An arginine, flanked by a phenylalanine and a leucine where a loop runs into a helix, marks one edge of the site on this Stenotrophomonas two-component system response regulator. Alongside lies a helical face mixing aliphatic and acidic side chains. The binder is an antibody Fv. Every structure and outcome here is computed, and none has been measured.

Target: MSTPIRVLLVEDQEDLRELLADVIQGAGAEVRTAETANAAMALLREGYRCDVLFSDIHMPGTLSGADLASYVQRTLPEATVILASGHPRFQLAPLPAGTLFLQKPFRLNQFMELIQPRA

Starting design: VH: DVKLVESGGGLVKPGGSLKLSCAASGFTFSKYAMSWVRQTPEKRLEWVAIISYDGSKKYYSDSVKGRFTISRDNAKNTLYLQMSSLKSEDTAMYYCTRMLMLGRLLLAMDYWGQGTSVTVSS VL: DIQMTQSPASLSASVGETVTITCRASGNIKLRLAWYQQKQGKSPQLLVYNTFFMSDGVPSRFSGSGSGTQYSLKINSLQPEDFGSYYCQHLYNYPWTFGGGTKLEIK

Predicted structure:
């Protein structure tokens, strides 16, 4: 058995954050949560390592999910970066190269395929 | 393909007993929690009972607690509902359902059988 | 016990229209809400679970939303196969109660 995938989940709405964390844990992954991109950035700068970043693009604070994506791609090049929005991709500013996009609402199997669960 | 087939419904007098069966195929039955849901003549849906994948945990709605017993036989891929002390309010179409699961989380009823009709009448 | 109040009880619409069905819970259900479709003479089928997630095979014209005690199912660009009854259900705690249903009829 391979080690569980470590997911950094960044979502500002408490009930949604708890729901998604439960879904991720139910799928056999380990999850660390943050309420804002600023809080997530602090975790990353303090040395937290993740295999997957899953973040909304737009949240309160001075940083966005795109800022997190750029940082993670630079510092954790093996990590999968998934950005989520209720807006379709064509309505958004260009996303950092190599990021995966997930429009809300999404299917659980879409999410699980992006995380790449280990065989 | 997932298939759930209920049987054992019928006409019964108040105070009577009936045992429903649900034959499951197309999936590994012993890995899934299973539930009974009923639909009244007025088309209301009511959850009745749930049983864990191994049968170790069972939960009932208050309206049936003490009168109905959910059980399963994993060797036969069969879910059961033993009903006793039947009341007119128990008249309904009874559906066997499979729980959609993610690990141990119970998310919804993702497959439903065609139902078996139970009528409790004098 | 948490009660689910579903509205409207009945709704008439034409093919191509967009409709919204709502459910209100008597207490916070923390997004633990499912939607089912029941076509006449058939058993219910899962559409949505955990408020937002579509079951396999559900068309993208269906979407769920909500939080706390207020939840909605939206059907964009209605198709002939979408007419029937719709039920919400919370799965937050026992008992898992259903809404009273919404019958969606062709105008």
């Amino acid at each position: 058995m391979s080690t569980p995938i470590r997911v950094l989940l960044v979502e500002d709405q408490e009930d949604l954050r708890e729901l998604l964390a439960d879904v991720i844990q139910g799928a056999g992954a380990e999850v660390r949560t943050a309420e804002t991109a600023n809080a997530a950035m602090a975790l990353l700068r303090e040395g937290y390592r993740c295999d997957v970043l899953f973040s909304d693009i737009h949240m309160p604070g001075t940083l966005s999910g795109a800022d997190l994506a750029s940082y993670v791609q630079r510092t954790l090049p093996e990590a999968t970066v998934i950005l989520a929005s209720g807006h379709p991709r064509f309505q958004l500013a260009p996303l950092p190269a190599g990021t995966l996009f997930l429009q809300k609402p999404f299917r659980l199997n879409q999410f699980m395929e992006l995380i790449q669960p280990r065989a | 393909d997932v298939k759930l087939v209920e049987s054992g419904g019928g006409l019964v007098k108040p105070g009577g007993s009936l045992k429903l069966s649900c034959a499951a195929s197309g999936f590994t039955f012993s890995k899934y929690a299973m539930s009974w849901v009923r639909q009244t003549p007025e088309k209301r849906l009511e959850w009745v009972a749930i049983i864990s994948y191994d049968g170790s945990k069972k939960y009932y709605s208050d309206s049936v607690k003490g009168r109905f017993t959910i059980s399963r036989d994993n060797a036969k891929n069969t879910l059961y509902l033993q009903m006793s002390s039947l009341k007119s309010e128990d008249t309904a179409m009874y559906y066997c359902t499979r729980m959609l699961m993610l690990g141990r989380l119970l998310l919804a009823m993702d497959y439903w059988g065609q139902g078996t009709s139970v009528t409790v009448s004098s | 016990d948490i009660q689910m109040t579903q509205s409207p009880a009945s709704l008439s619409a034409s093919v191509g229209e967009t409709v919204t069905i709502t459910c209100r819970a008597s207490g916070n259900i923390k997004l633990r809400l499912a939607w089912y479709q029941q076509k006449q003479g058939k058993s219910p089928q899962l559409l949505v679970y955990n408020t937002f997630f579509m079951s396999d095979g559900v068309p993208s014209r269906f979407s769920g939303s909500g939080s706390g005690t207020q939840y909605s199912l939206k059907i964009n660009s209605l198709q002939p196969e979408d007419f029937g009854s719709y039920y919400c259900q919370h799965l937050y705690n026992y008992p898992w109660t259903f809404g009273g249903g919404t019958k969606l009829e062709i105008k």

Numbering runs sequentially along each chain. Antibody residues carry VH or VL, and unprefixed residues belong to the target. At the outset, VL CDR-L1 lies along Asp15 to Asp22, VL CDR-L2 spans Leu16, Leu19 and Phe106 to Leu108, and VH CDR-H3 covers Asp22 to Ala27.

## Variant 1: VL 52 and 53

VL Phe52→Leu + VL Phe53→Leu ranks far worse than the starting design. In CDR-L2, VL Phe52 rests on Leu16 and Leu19, and VL Phe53 on Phe106, Arg107 and Leu108. With both rings gone, no reliable complex is predicted. Leucine stays hydrophobic but may fill this surface poorly.

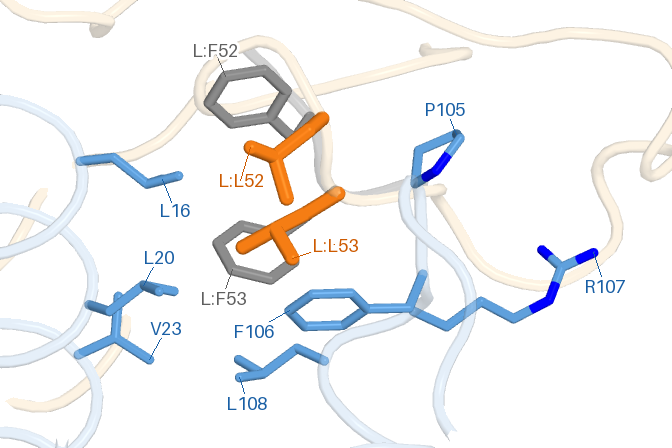
VL Phe52→Leu + VL Phe53→Leu near Leu16 and Phe106 to Leu108, with old side chains gray, new ones orange and target residues blue. The close-ups each come from a single predicted structure, whose polar contacts are dashed; the text follows the consensus of the predictions, so the two can differ.

## Variant 2: VL 32 and 52

The calculation strongly disfavors VL Arg32→Tyr + VL Phe52→Met, which has no dependable pose. VL Arg32, in CDR-L1, lies against Leu19 and forms a salt bridge with Asp22. Tyrosine cannot supply that charge, and methionine trades a rigid ring for a flexible chain. Either could be responsible.

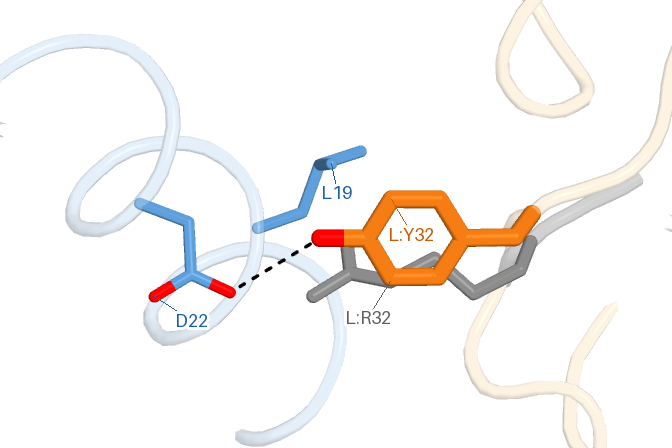
VL Arg32→Tyr beside Leu19 and Asp22.

## Variant 3: VL 49

VL Tyr49→Phe comes out ahead in the prediction and becomes the current lead. This framework residue contacts Leu108 before and after. Only the hydroxyl is removed, so a wholly nonpolar ring probably suits the neighboring leucine better.

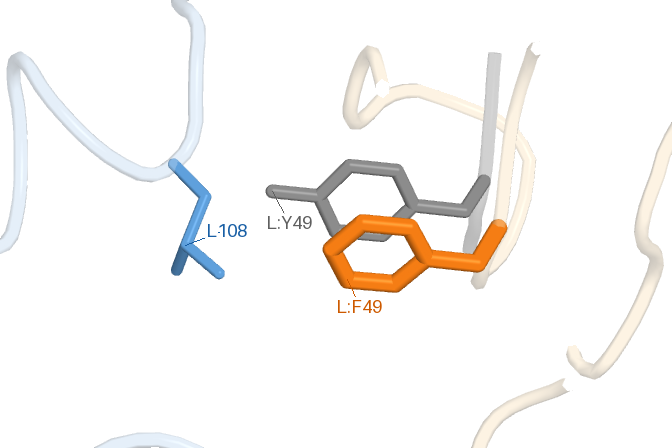
VL Tyr49→Phe next to Leu108.

## Variant 4: VL 31 and 53

VL Leu31→Tyr + VL Phe53→Asn falls far behind the current lead in silico. VL Leu31 normally sits against Asp15, Leu16 and Leu19, but this variant cannot be placed with confidence. Tyrosine may crowd the helix, while asparagine offers little to the largely nonpolar surface under VL Phe53.

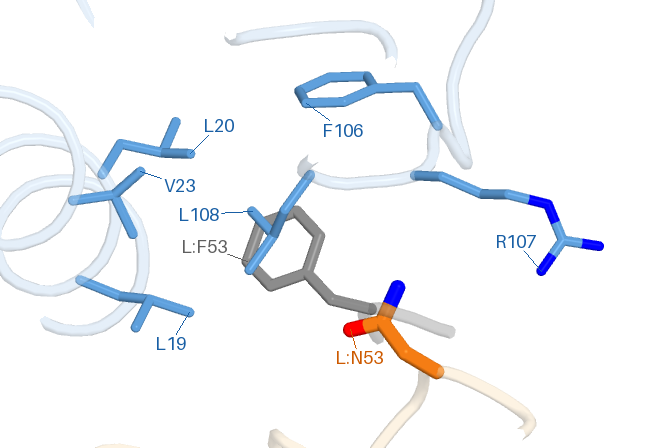
VL Phe53→Asn with Leu19, Val23 and Phe106 to Leu108.

## Variant 5: VL 31 and 50

VL Leu31→Ile + VL Asn50→Met also ranks much worse. Both original residues touch Leu19, and the model finds no convincing arrangement for their replacements. Branching nearer the backbone at one position, or extra length at the other, may disturb a close fit.

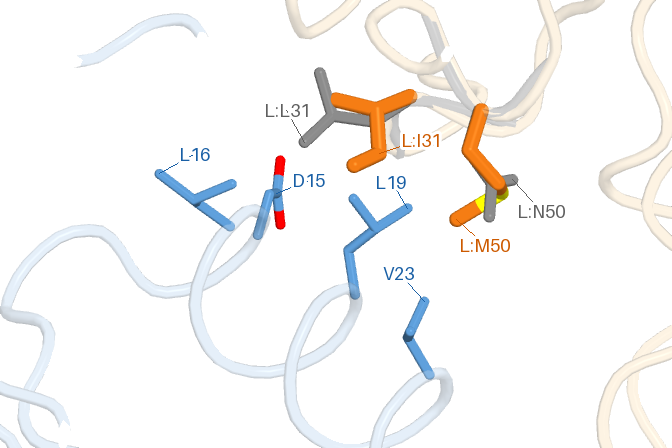
VL Leu31→Ile + VL Asn50→Met, overlaid on the earlier design's pose, near Asp15, Leu16 and Leu19.

## Variant 6: VH 52 and 107

VH Ser52→Asn + VH Leu107→Phe outperforms the current lead in silico, and both substitutions carry forward. VH 52, in CDR-H2, makes no lasting target contact in either form. In CDR-H3, VH Phe107 just reaches Val23 and Leu108, which the leucine did not steadily touch, while VH Gly103 loses its backbone hydrogen bond to Gly26. The larger ring is a plausible source of the gain, but it is never tested alone.

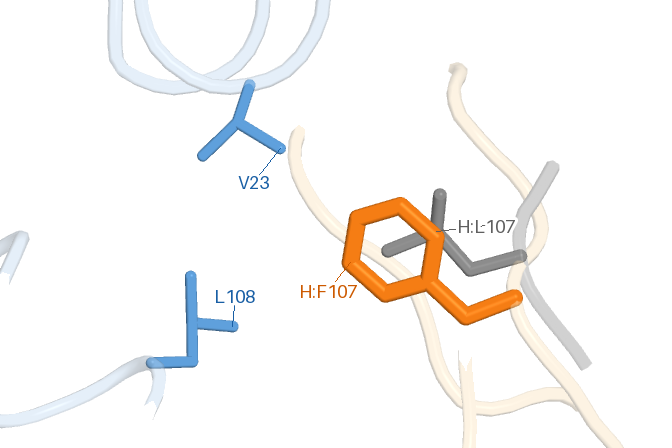
VH Leu107→Phe near Val23 and Leu108.

## Variant 7: VL 54

VL Met54→Ile ranks level with the current lead and is not adopted here. Both side chains lie against Arg107, suggesting that either nonpolar shape will serve.

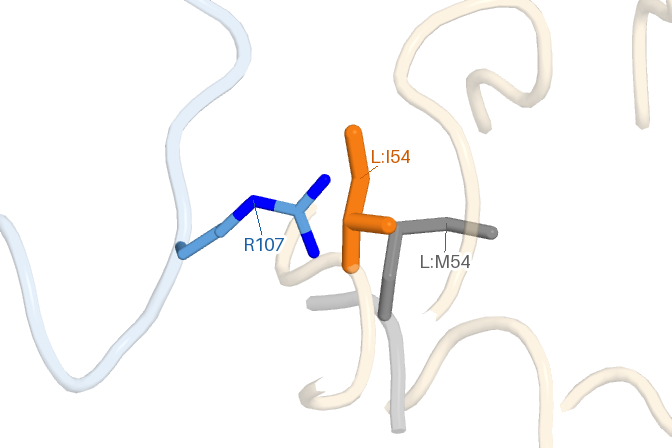
VL Met54→Ile beside Arg107.

## Variant 8: VL 53

VL Phe53→Tyr is heavily disfavored by the calculation. One added hydroxyl is enough to turn a pose with the ring against Phe106, Arg107 and Leu108 into an uncertain one. The likely explanation is a snug, nonpolar pocket with neither room nor a partner for that group.

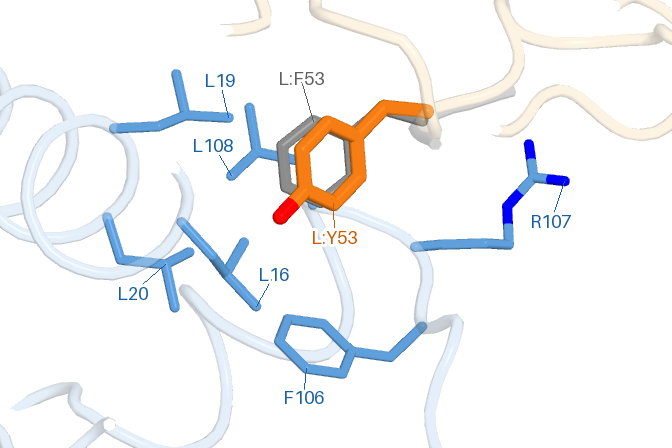
VL Phe53→Tyr among Leu16, Leu19, Leu20 and Phe106 to Leu108.

## Variant 9: VL 52

VL Phe52→Pro comes out behind in the prediction. Proline keeps the Leu16 contact and adds both packing and a backbone hydrogen bond with Phe106. VH CDR-H3 also gains contacts with Val23 and Met112. These additions do not explain the decline, though proline might strain CDR-L2.

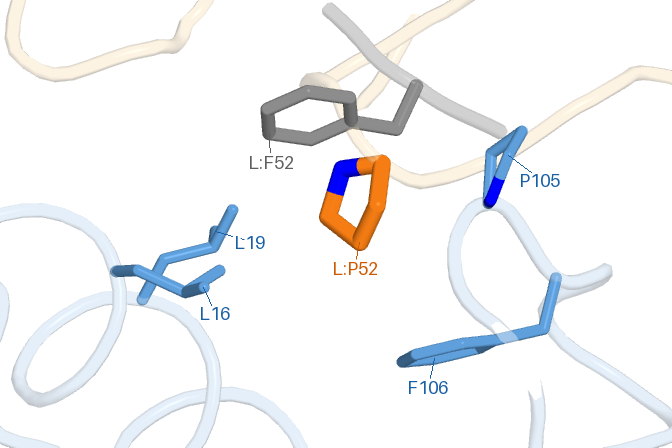
VL Phe52→Pro with Leu16, Leu19, Pro105 and Phe106.

## Variant 10: VH 102 and VL 53

With VH Leu102→Lys + VL Phe53→Leu, the design ranks far worse and loses any well-defined pose. VH Leu102 covers Val23, Gly26 and Ala27, a nonpolar patch with nothing to balance a lysine's charge. Since the VL Phe53 ring goes too, the lysine's share of the damage is unknown.

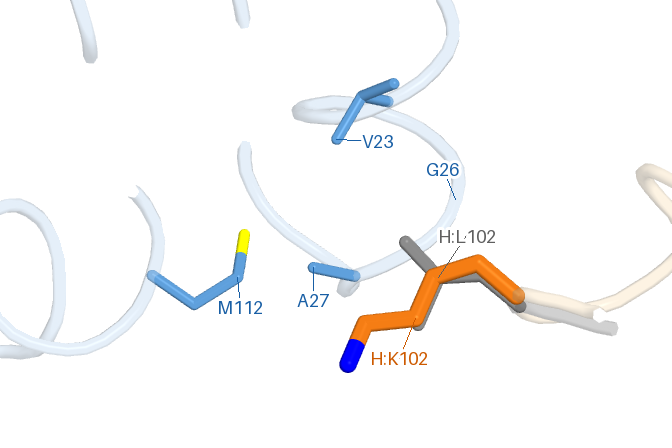
VH Leu102→Lys near Val23, Gly26, Ala27 and Met112.

## Variant 11: VH 105 and VL 30

VH Leu105→Arg + VL Lys30→His underperforms in silico. The arginine keeps the leucine's contact with Asp22 and adds a salt bridge to it. The histidine hydrogen-bonds to Asp15 but gives up the lysine's salt bridge with Glu18. VH Phe107 settles onto Val23, while VH Leu102 leaves Ala27. A second bridge to Asp22, already paired with VL Arg32, may be poor compensation for these losses.

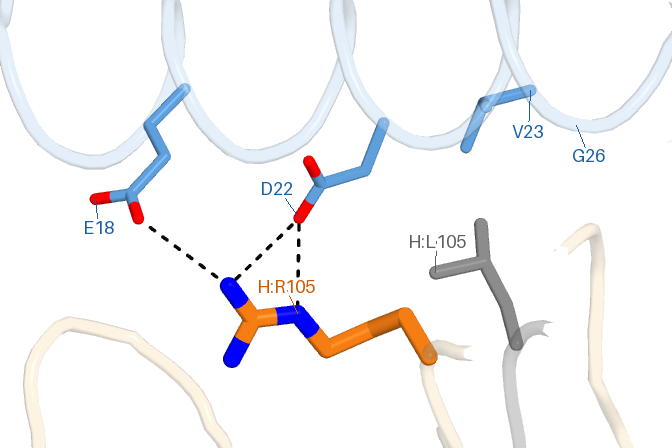
VH Leu105→Arg with Glu18, Asp22, Val23 and Gly26.

## Variant 12: VH 105 and VL 53

VH Leu105→Lys + VL Phe53→Gln ranks worse. Lysine likewise bridges to Asp22, and VH Leu102 again loses Ala27. Glutamine only brushes Leu19, Val23, Phe106 and Leu108, in place of the ring's firm packing. The decline is milder than in the other variants that replace VL Phe53, for reasons the contacts leave unclear.

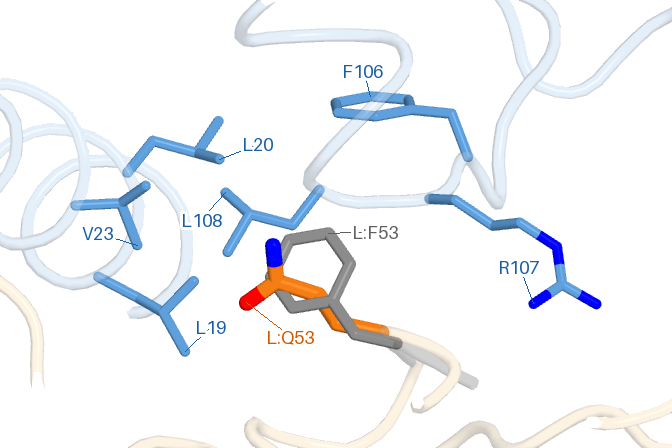
VL Phe53→Gln near Leu19, Val23 and Phe106 to Leu108.

## Variant 13: VL 50 and 54

The calculation favors VL Asn50→Ser + VL Met54→Ile, and the pair enters the current lead. The two positions keep their respective contacts with Leu19 and Arg107, while VH Leu105 and VH Phe107 now pack against Val23. Isoleucine alone made no real difference, which points to the serine or to the combination. A smaller side chain may let the helix sit closer.

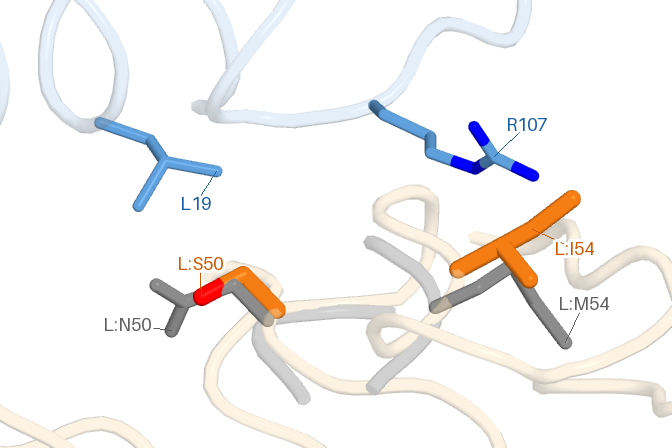
VL Asn50→Ser + VL Met54→Ile beside Leu19 and Arg107.

## Variant 14: VH 103 and VL 32

VH Gly103→Ser + VL Arg32→Asp comes out far behind in the prediction. Where glycine grazed Gly26, serine hydrogen-bonds to Asp22, and VL Ser55 gains a backbone hydrogen bond to Arg107. However, VL Asp32 holds neither Leu19 nor Asp22, VL Lys30 loses its bridge to Glu18, and VH Leu102 slips off Ala27. Repulsion from the acidic helix is the likeliest cause, although the serine may contribute.

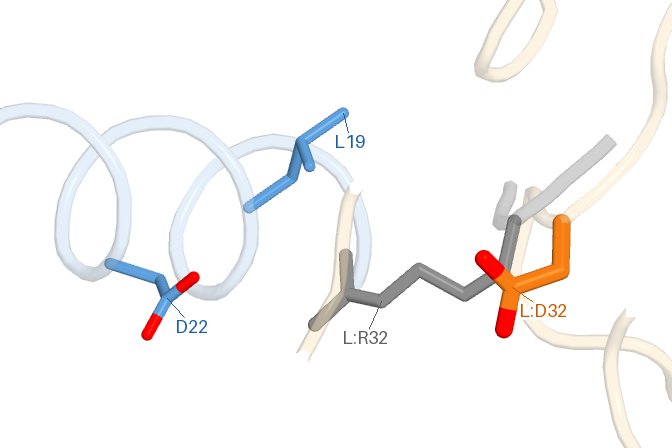
VL Arg32→Asp near Leu19 and Asp22.

## What the target asks of a binder

The best design overall is variant 13, carrying VH Ser52→Asn + VH Leu107→Phe + VL Tyr49→Phe + VL Asn50→Ser + VL Met54→Ile. It ranks far better than the start, with a moderately confident predicted interface.

Final design: VH: DVKLVESGGGLVKPGGSLKLSCAASGFTFSKYAMSWVRQTPEKRLEWVAIINYDGSKKYYSDSVKGRFTISRDNAKNTLYLQMSSLKSEDTAMYYCTRMLMLGRLLFAMDYWGQGTSVTVSS VL: DIQMTQSPASLSASVGETVTITCRASGNIKLRLAWYQQKQGKSPQLLVFSTFFISDGVPSRFSGSGSGTQYSLKINSLQPEDFGSYYCQHLYNYPWTFGGGTKLEIK

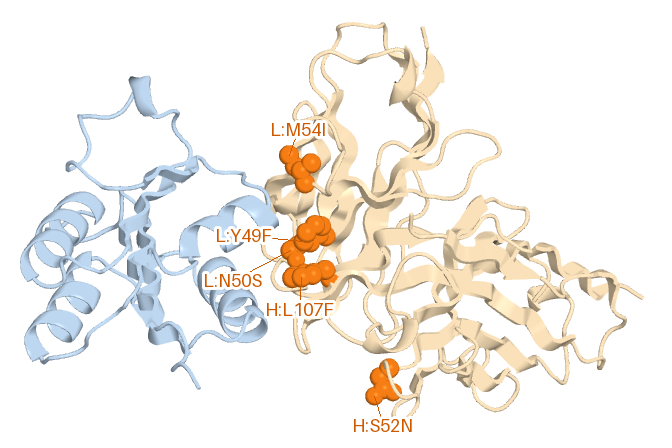
The final complex, with the target pale blue, the binder pale orange and side chains that differ from the start as orange spheres.

The predictions favor a nonpolar center. The clearest preference is for phenylalanine at VL 53, against Phe106, Arg107 and Leu108. Around it they favor VL Phe49 on Leu108, VL Phe52 on Leu16, VL Leu31 on Leu16 and Leu19, and probably a small residue at VL 50. VL 54 accepts methionine or isoleucine. VH Leu102, Leu105 and Phe107 complete the nonpolar cover around Val23, and VL Lys30 and Arg32 meet Glu18 and Asp22 with positive charge, though the evidence for these comes from paired substitutions.

The calculations argue against hydroxyls on the VL 49 and 53 rings and against proline at VL 52. More tentatively, they disfavor an acid facing Asp22 and charges in place of the CDR-H3 leucines, even where a new salt bridge forms.